# Mutations in a nanobody designed against a molybdate transport regulator

A glutamate stands out among the largely uncharged residues of the site studied here, on the molybdate transport system regulatory protein from Bacteroidota. The binder was a 124-residue nanobody. All structures and outcomes below were predicted by computation, and none was checked by experiment.

Target sequence (possibly a single domain): MNTLKGTINSLTISGNLTLIGIKVGHINMSAIVIDTPKTAPYLTVENSISVIFKETEVILAKGNTDLISMRNKIKGVIEKIISEELLSKIIIKSSVGNITSIITTNAVKQLELKIGDEVTAMIKTNEIMLSE

Starting nanobody: QVQLQESGGGLVQAGGSLRLSCAASEHTDSIKSLGWFRQAPGKEREFVAAILRNEGVTYYADSVKGRFTISRDNAKRTQYLQMSSLKPEDTAVYYCAAGLIATLGPSPSFLDYWGQGTQVTVSS

Backbone model:
Amino acid sequence: MNTLKGTINSLTISGNLTLIGIKVGHINMSAIVIDTPKTAPYLTVENSISVIFKETEVILAKGNTDLISMRNKIKGVIEKIISEELLSKIIIKSSVGNITSIITTNAVKQLELKIGDEVTAMIKTNEIMLSE
Amino acid sequence: QVQLQESGGGLVQAGGSLRLSCAASEHTDSIKSLGWFRQAPGKEREFVAAILRNEGVTYYADSVKGRFTISRDNAKRTQYLQMSSLKPEDTAVYYCAAGLIATLGPSPSFLDYWGQGTQVTVSS
Repeated sequence: MNTLKGTINSLTISGNLTLIGIKVGHINMSAIVIDTPKTAPYLTVENSISVIFKETEVILAKGNTDLISMRNKIKGVIEKIISEELLSKIIIKSSVGNITSIITTNAVKQLELKIGDEVTAMIKTNEIMLSE
Repeated sequence: QVQLQESGGGLVQAGGSLRLSCAASEHTDSIKSLGWFRQAPGKEREFVAAILRNEGVTYYADSVKGRFTISRDNAKRTQYLQMSSLKPEDTAVYYCAAGLIATLGPSPSFLDYWGQGTQVTVSS
């Protein structure tokens, strides 16, 4: 599990859904939850929270990501690659902390990922979990 | 086009109370959020309070929390800012605002329509 510290800076409510804007260091992240401030009182602007997401849900890109519908993008540099037969663990150093991504070893080979490469870690808004 | 008009500003002594009103020129179901900002001379416009029109959820700036209350009357197309325990630091032009998206947050970019402002002056 990846864990980052952030502060809620906006809440957009539609029915039973809330789109949450979160400030994490200098970057903006977003999460969408099936809750509202009335059903989940921790959903409060200015509240400090943990931003949690699975290592298997972190998508990596080399190069420009402007034409990808992913909302959460964290730029960083590959610090470590631990490859096994089918899966590889990629550790990325970023301005907001280390991010771990688990992708197929074939994807590492196809993208020619190496230690020192600049990458963008991406996470869908619906794959973000929030904890007080 | 929605037009917003503030009223209820004026001069009040420290510790006093005022109620600001903001009326919209026409009914529109597209308005989802309501809010107040203020601007003191020589300072930038700052967030005061917001309320979601349908949900009734509120958000307040720390400087006014516990002293100010935002509310609305959807049938009258009116929002209110009840100000209590007023301080000289609350002296500013107060602007009402309305947004097309049900967003709570301190940024003025969340709001689409703005009033002309009403002066509130708090004397010591």

Residues are numbered sequentially along each chain, not by an antibody scheme. In the starting model, CDR3 lay against the target strand running from Asn9 to Ile13. The nanobody's Ala102 and Leu104 formed main-chain hydrogen bonds with the target's Ile13 and Leu11, respectively, while Thr103 hydrogen-bonded to Thr12 and Phe110 rested on Ser10.

In CDR2, Leu52 and Glu55 lay against the target's Ile13, and Glu55 also made a backbone hydrogen bond to its Lys38. Val57 covered the target's Pro37 and Lys38, and Tyr59 contacted its Val45 and hydrogen-bonded to the glutamate, Glu46. Each variant was built from, and compared with, the best design available at that point, termed the parent sequence.

## F110H

The CDR3 mutation F110H improved predicted binding. Phe110 had rested on the target's Ser10, whereas histidine made no persistent contact with the target. A more polar ring may suit a position beside a serine and near solvent, but the contacts alone did not explain the gain. This variant became the parent sequence.

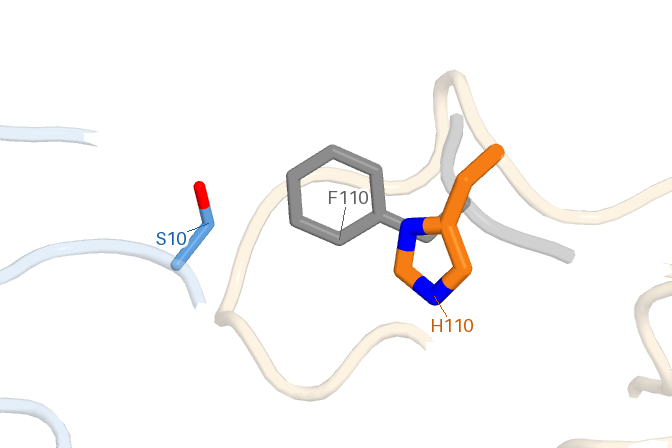
F110H beside the target's Ser10, with the old side chain in gray, the new one in orange and target residues in blue. Only one of the repeated predictions is pictured each time, with dashes for its possible hydrogen bonds; a bond that most other predictions lack is treated as absent in the text.

## L52I

With L52I in CDR2, predicted affinity fell sharply. Leu52 had lain against the target's Ile13, and the variant could not be placed reliably on the target. Because the two isomers are similarly hydrophobic, shape was the likely cause: isoleucine branches next to the backbone and may have crowded the loop. The mutation was discarded.

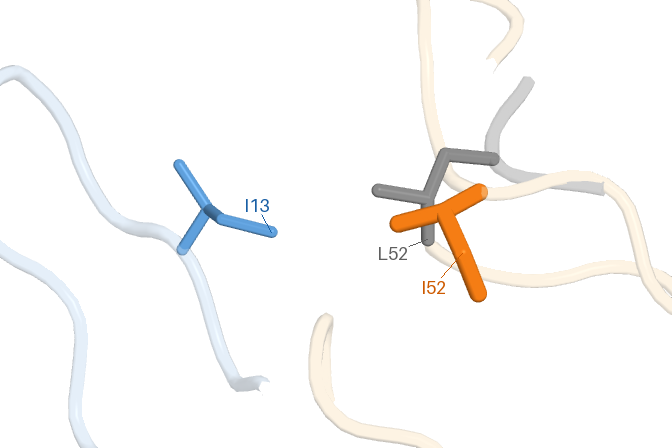
L52I near the target's Ile13, with the variant overlaid on the parent's pose.

## G105P

G105P left predicted binding essentially unchanged. Gly105 in CDR3 had only grazed the target's Asn9, Ser10 and Val45, while proline sat more firmly against Ser10. The loop apparently tolerated a rigid residue here without profiting from it, and glycine was retained.

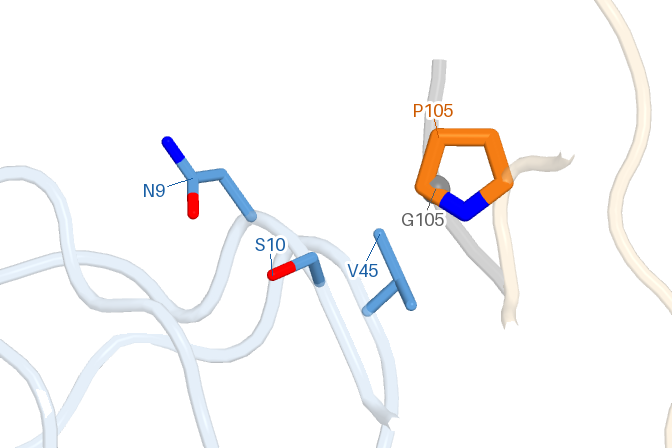
G105P with the target's Asn9, Ser10 and Val45.

## L52I, G105K and P106L

Combining L52I with G105K and P106L greatly reduced predicted binding. No dependable complex emerged, so the contact of Leu52 with the target's Ile13, and the light contacts of Gly105 and Pro106 around its Asn9 and Val45, had no counterparts to compare. L52I had produced a similar loss alone, so this variant said little about the CDR3 mutations. None was kept.

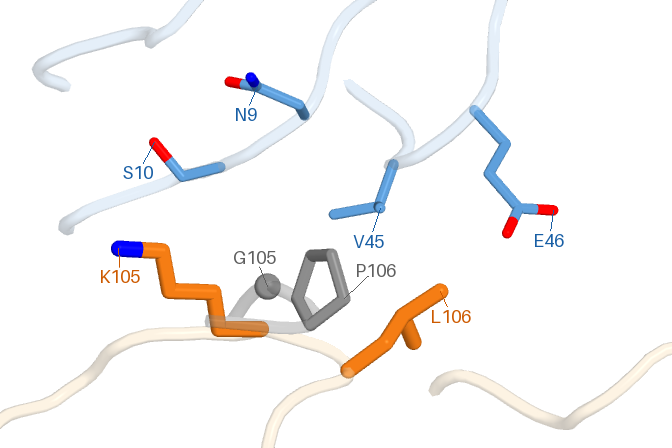
G105K and P106L near the target's Asn9, Ser10, Val45 and Glu46.

## Y59Q, T103D and G105A

Predicted affinity dropped steeply for Y59Q, T103D and G105A together, and the variant was rejected. Its position on the target was uncertain. Glutamine lacked the ring that Tyr59 had laid against the target's Val45 and Glu46, and aspartate put a charge where Thr103 had hydrogen-bonded to its Thr12. Either could have been costly, but neither was separated from the other or from the added methyl group at position 105.

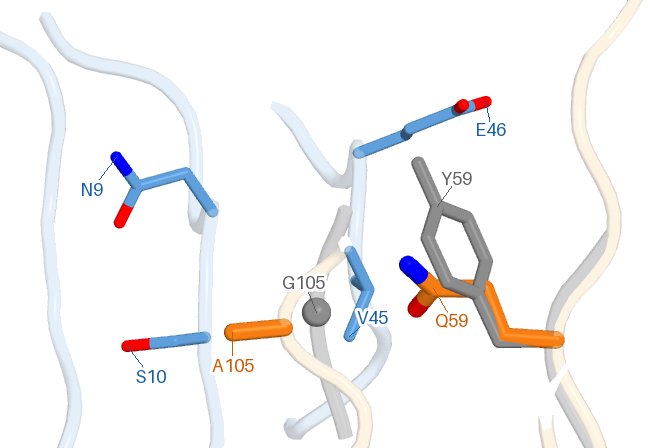
Y59Q and G105A near the target's Asn9, Ser10, Val45 and Glu46, overlaid on the parent's pose.

## Y59R, I101P and L104I

The variant carrying Y59R, I101P and L104I showed a large reduction in predicted binding. Arginine might in principle have paired with the target's Glu46, but no credible binding mode was found. Ile101 had only brushed the target's Thr12, yet proline there could have distorted the adjacent segment, including the main-chain bond from position 104 to the target's Leu11. The cause remained unresolved, and the parent sequence stood.

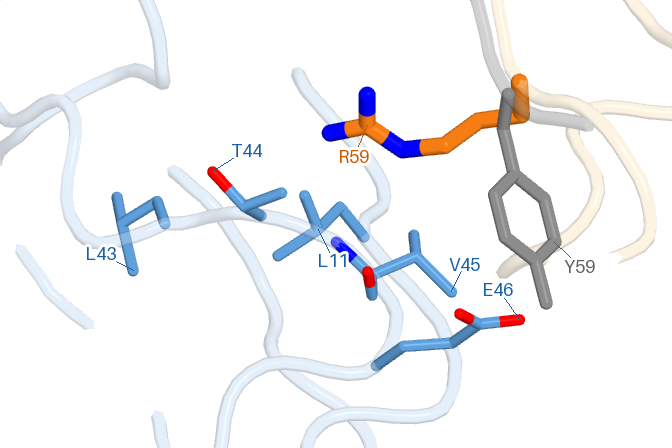
Y59R near the target's Leu11, Val45 and Glu46, overlaid on the parent's pose.

## E55M, T103Y and G105Q

E55M, T103Y and G105Q together lowered predicted affinity substantially. The model no longer settled on a complex. In this parent, Glu55 and Gly105 touched the target only lightly, while Thr103 hydrogen-bonded to its Thr12. Bulky tyrosine and glutamine side chains may have hindered the close approach of CDR3 to the strand, although a contribution from methionine could not be excluded. All were dropped.

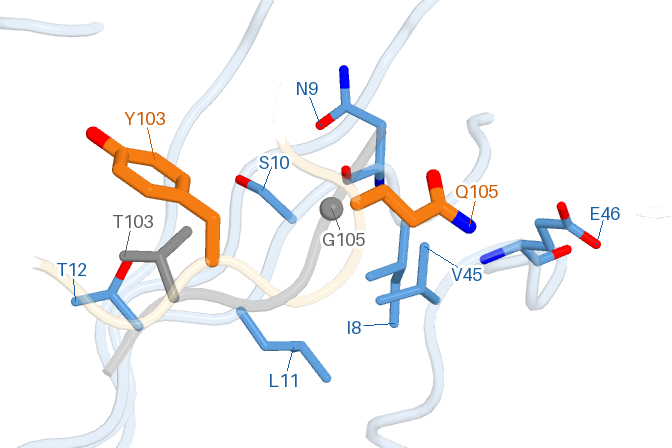
T103Y and G105Q near the target's Asn9 to Thr12 and Val45, overlaid on the parent's pose.

## Y59T, L104F and P106L

Predicted binding was reduced by the combination of Y59T, L104F and P106L. The nanobody adopted a different pose, in which Thr59 hydrogen-bonded to the target's Asn16 and contacted its Ile34, in place of tyrosine's interactions with Val45 and Glu46. Phe104 made its main-chain bond with the target's Ile34 instead of Leu11, and Leu106 lay against the target's Leu17 and Ile34. This alternative hydrophobic surface apparently did not compensate for the original site, and the variant was set aside.

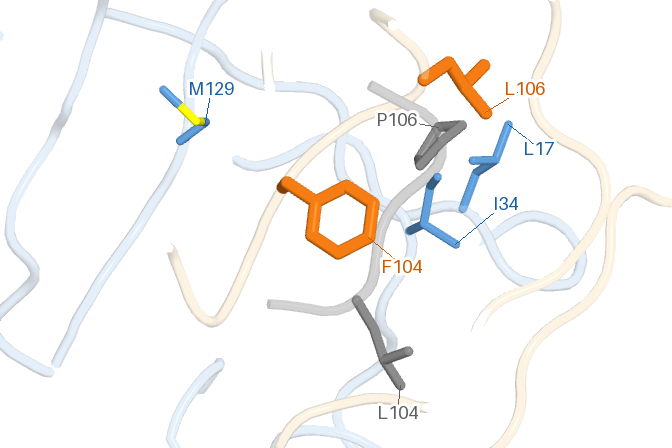
L104F and P106L with the target's Leu17, Ile34 and Met129, with the parent nanobody overlaid on the new pose.

## T103V, L104V and P106L

When T103V, L104V and P106L were introduced, predicted affinity fell markedly. No reliable placement was obtained. Valine resembles threonine in shape but lacks a hydroxyl, so it could not reproduce a side-chain hydrogen bond to the target's Thr12. Shortening residue 104 beside the target's Leu11 and removing the constraint of Pro106 may also have mattered. The parent sequence was kept.

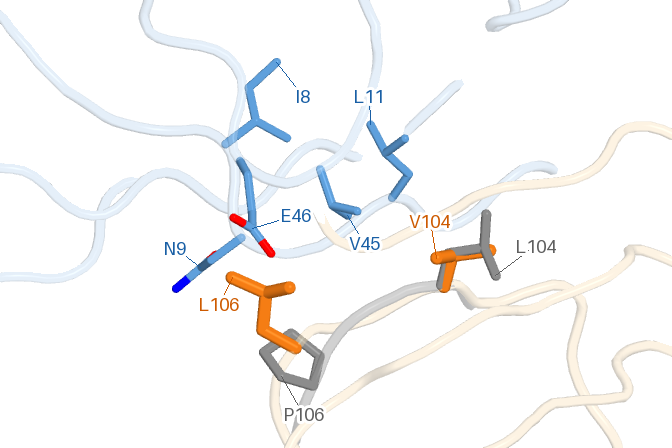
L104V and P106L near the target's Asn9, Leu11, Val45 and Glu46.

## I101Q and L104I

The pair I101Q and L104I raised predicted affinity. Gln101 gave up isoleucine's slight contact with the target's Thr12. Ile104 preserved the main-chain bond to the target's Leu11 and added nonpolar contact with that residue. Isoleucine favors extended backbones, which plausibly suited this strand pairing, though its effect was not isolated from that of glutamine. The result also suggested that L104I was not solely responsible for the earlier loss with Y59R and I101P. Both mutations entered the parent sequence.

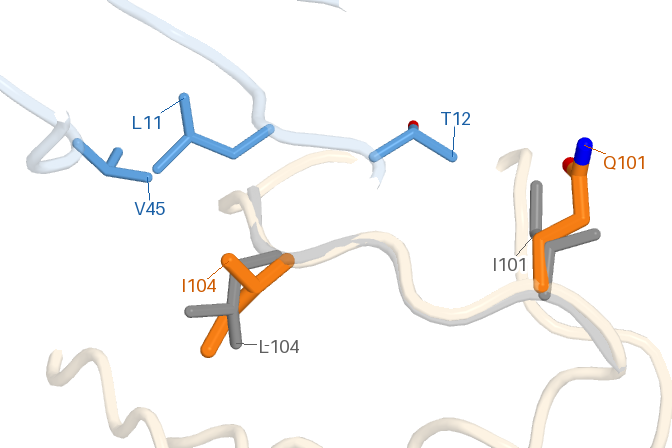
L104I and I101Q with the target's Leu11, Thr12 and Val45.

## Y59W and G105K

For Y59W with G105K, predicted binding was reduced. Tryptophan maintained tyrosine's contacts with the target's Val45 and Glu46, including a hydrogen bond to the latter, and also reached its Asn9. Lys105 lay against the target's Ser10, which glycine had only skimmed. These additional contacts did not account for the decline, and neither mutation was adopted.

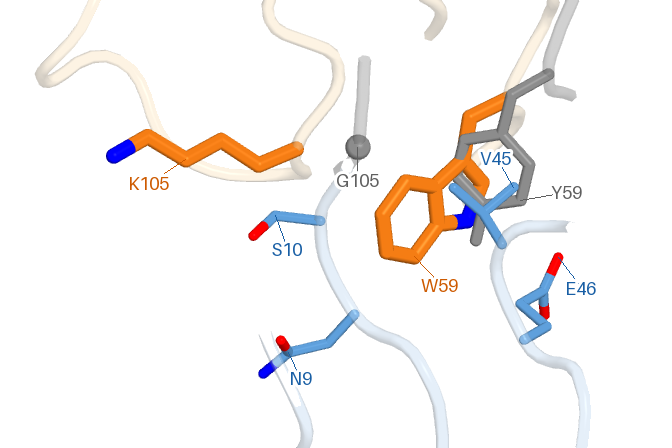
Y59W and G105K with the target's Asn9, Ser10, Val45 and Glu46.

## E55N and Q101R

A large fall in predicted affinity followed E55N and Q101R. The variant lacked a well-defined position on the target, although Glu55 had been only loosely associated with the target's Ile13 and Lys38, and Gln101 had made no lasting contact. Both mutations made the nanobody more positive, which may have been unfavorable near that lysine. The parent sequence was unaltered.

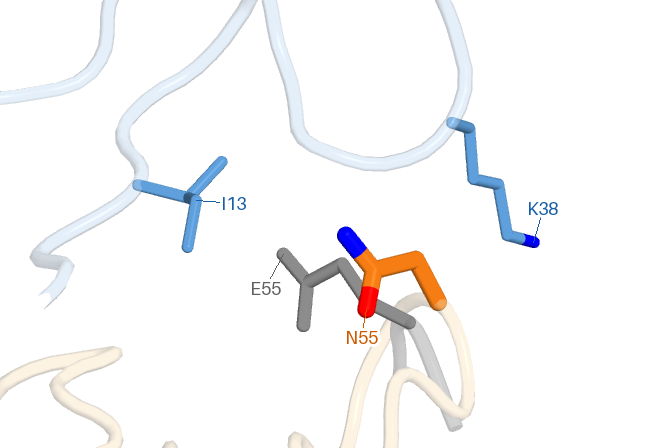
E55N near the target's Ile13 and Lys38.

## Y59H, I104S and G105V

Y59H, I104S and G105V jointly caused a severe reduction in predicted binding. No trustworthy complex was modelled. Histidine offered a shorter reach than tyrosine toward the target's Glu46, serine removed the hydrophobic bulk that had met its Leu11, and valine added branching beside its Ser10. Any of these could have contributed, and all were rejected.

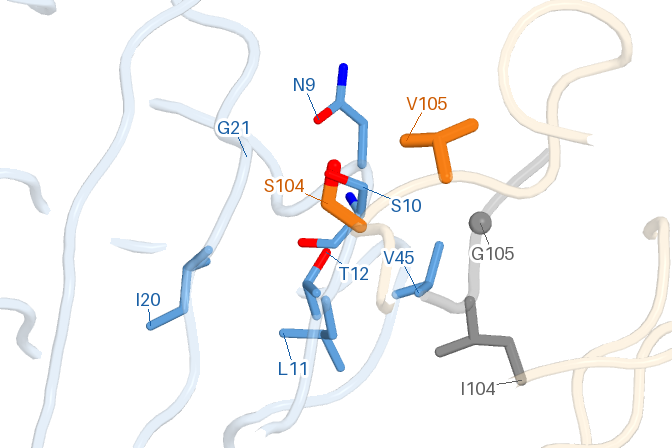
I104S and G105V near the target's Asn9 to Thr12 and Val45, overlaid on the parent's pose.

## E55N, L100G and H110F

Predicted affinity was far lower with E55N, L100G and the reversion H110F. Asn55 remained in slight contact with the target's Lys38 but no longer touched its Ile13. Phe110 returned to the target's Ser10, and neither leucine nor glycine at position 100 engaged the target consistently. These modest shifts did not explain so large a loss. Undoing an earlier favorable mutation probably contributed, and glycine may have loosened CDR3. The variant was not carried forward.

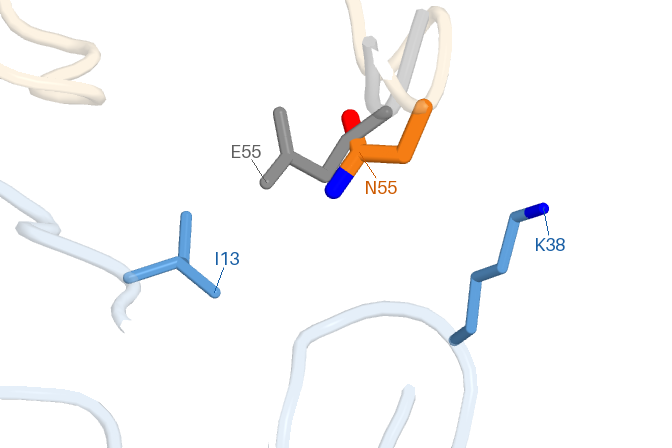
E55N beside the target's Ile13 and Lys38.

## E55D

On its own, E55D reduced predicted binding. Aspartate sat more closely against the target's Lys38 but lost glutamate's light contact with its Ile13. Since the charge was conserved, the length or backbone preference of the residue probably mattered, in keeping with the losses in both variants carrying the similarly short asparagine. Glu55 was retained.

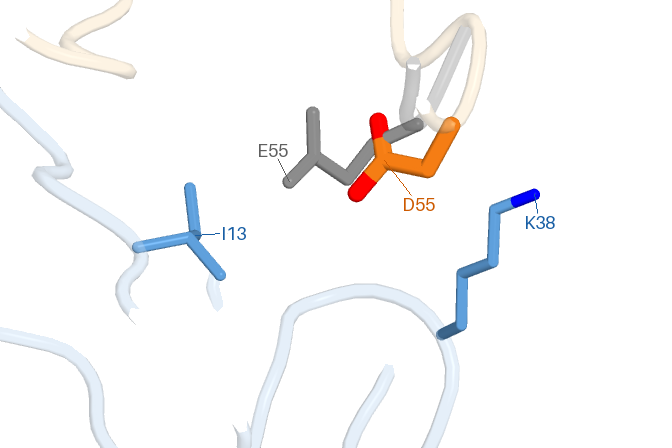
E55D with the target's Ile13 and Lys38.

## K32L, V57I and L111F

Together, K32L, V57I and L111F improved predicted binding. Ile57 in CDR2 lay against the target's Pro37, as valine had, offering a slightly larger nonpolar surface to the proline ring. Positions 32 in CDR1 and 111 in CDR3 made no sustained target contact before or after mutation, so any effect was presumably indirect. Elsewhere, Gln101 came to rest on the target's Thr12 and Leu52 lost contact with its Ile13, suggesting a small rearrangement of the loops. The gain could not be assigned to one mutation, and all three were kept.

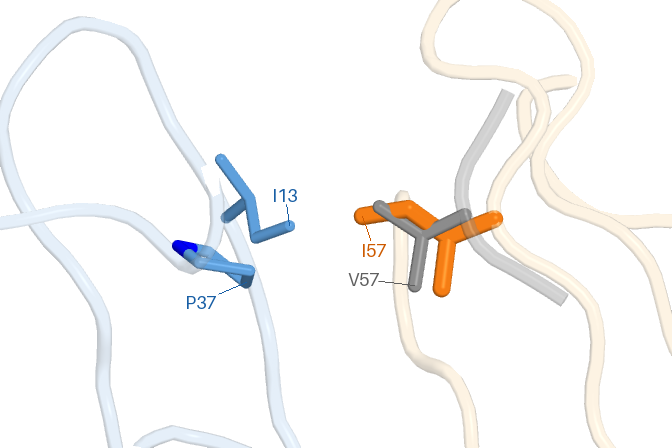
V57I near the target's Ile13 and Pro37.

## The final design and the preferences of the site

The last variant was the best overall, with predicted binding greatly improved over the starting nanobody. It carried K32L, V57I, I101Q, L104I, F110H and L111F, and its interface was modelled with moderate confidence.

Final nanobody: QVQLQESGGGLVQAGGSLRLSCAASEHTDSILSLGWFRQAPGKEREFVAAILRNEGITYYADSVKGRFTISRDNAKRTQYLQMSSLKPEDTAVYYCAAGLQATIGPSPSHFDYWGQGTQVTVSS

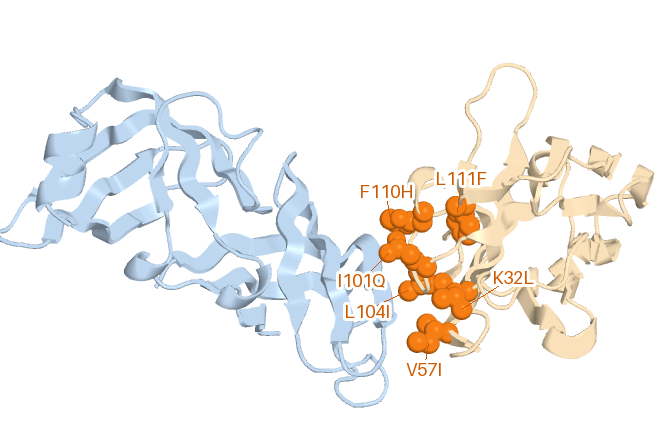
The final complex, with the target in pale blue, the nanobody in pale orange and side chains that differ from the start as orange spheres.

The predictions favored a CDR3 paired with the target's strand through the main chain of Ala102 and Ile104. Along this segment, the preferred combination was glutamine at 101 and a small hydroxyl-bearing threonine at 103, both against the target's Thr12, with a branched hydrophobic residue at 104 against its Leu11. Glycine or proline served at 105, and histidine was preferred to phenylalanine at 110.

In CDR2, the models favored an aliphatic residue at 57 over the target's Pro37, and tyrosine at 59 to cover its Val45 and hydrogen-bond to its Glu46. That glutamate also formed a salt bridge with the nanobody's framework Lys65, while framework Asp62 placed a like charge nearby; neither position was varied.

The clearest mutations to avoid were L52I and E55D, each of which lowered predicted affinity alone. Every variant replacing Tyr59, Thr103 or Pro106 also lost predicted affinity, although always in combination with other mutations. Additional contact was not in itself a reliable guide to better predicted binding at this site.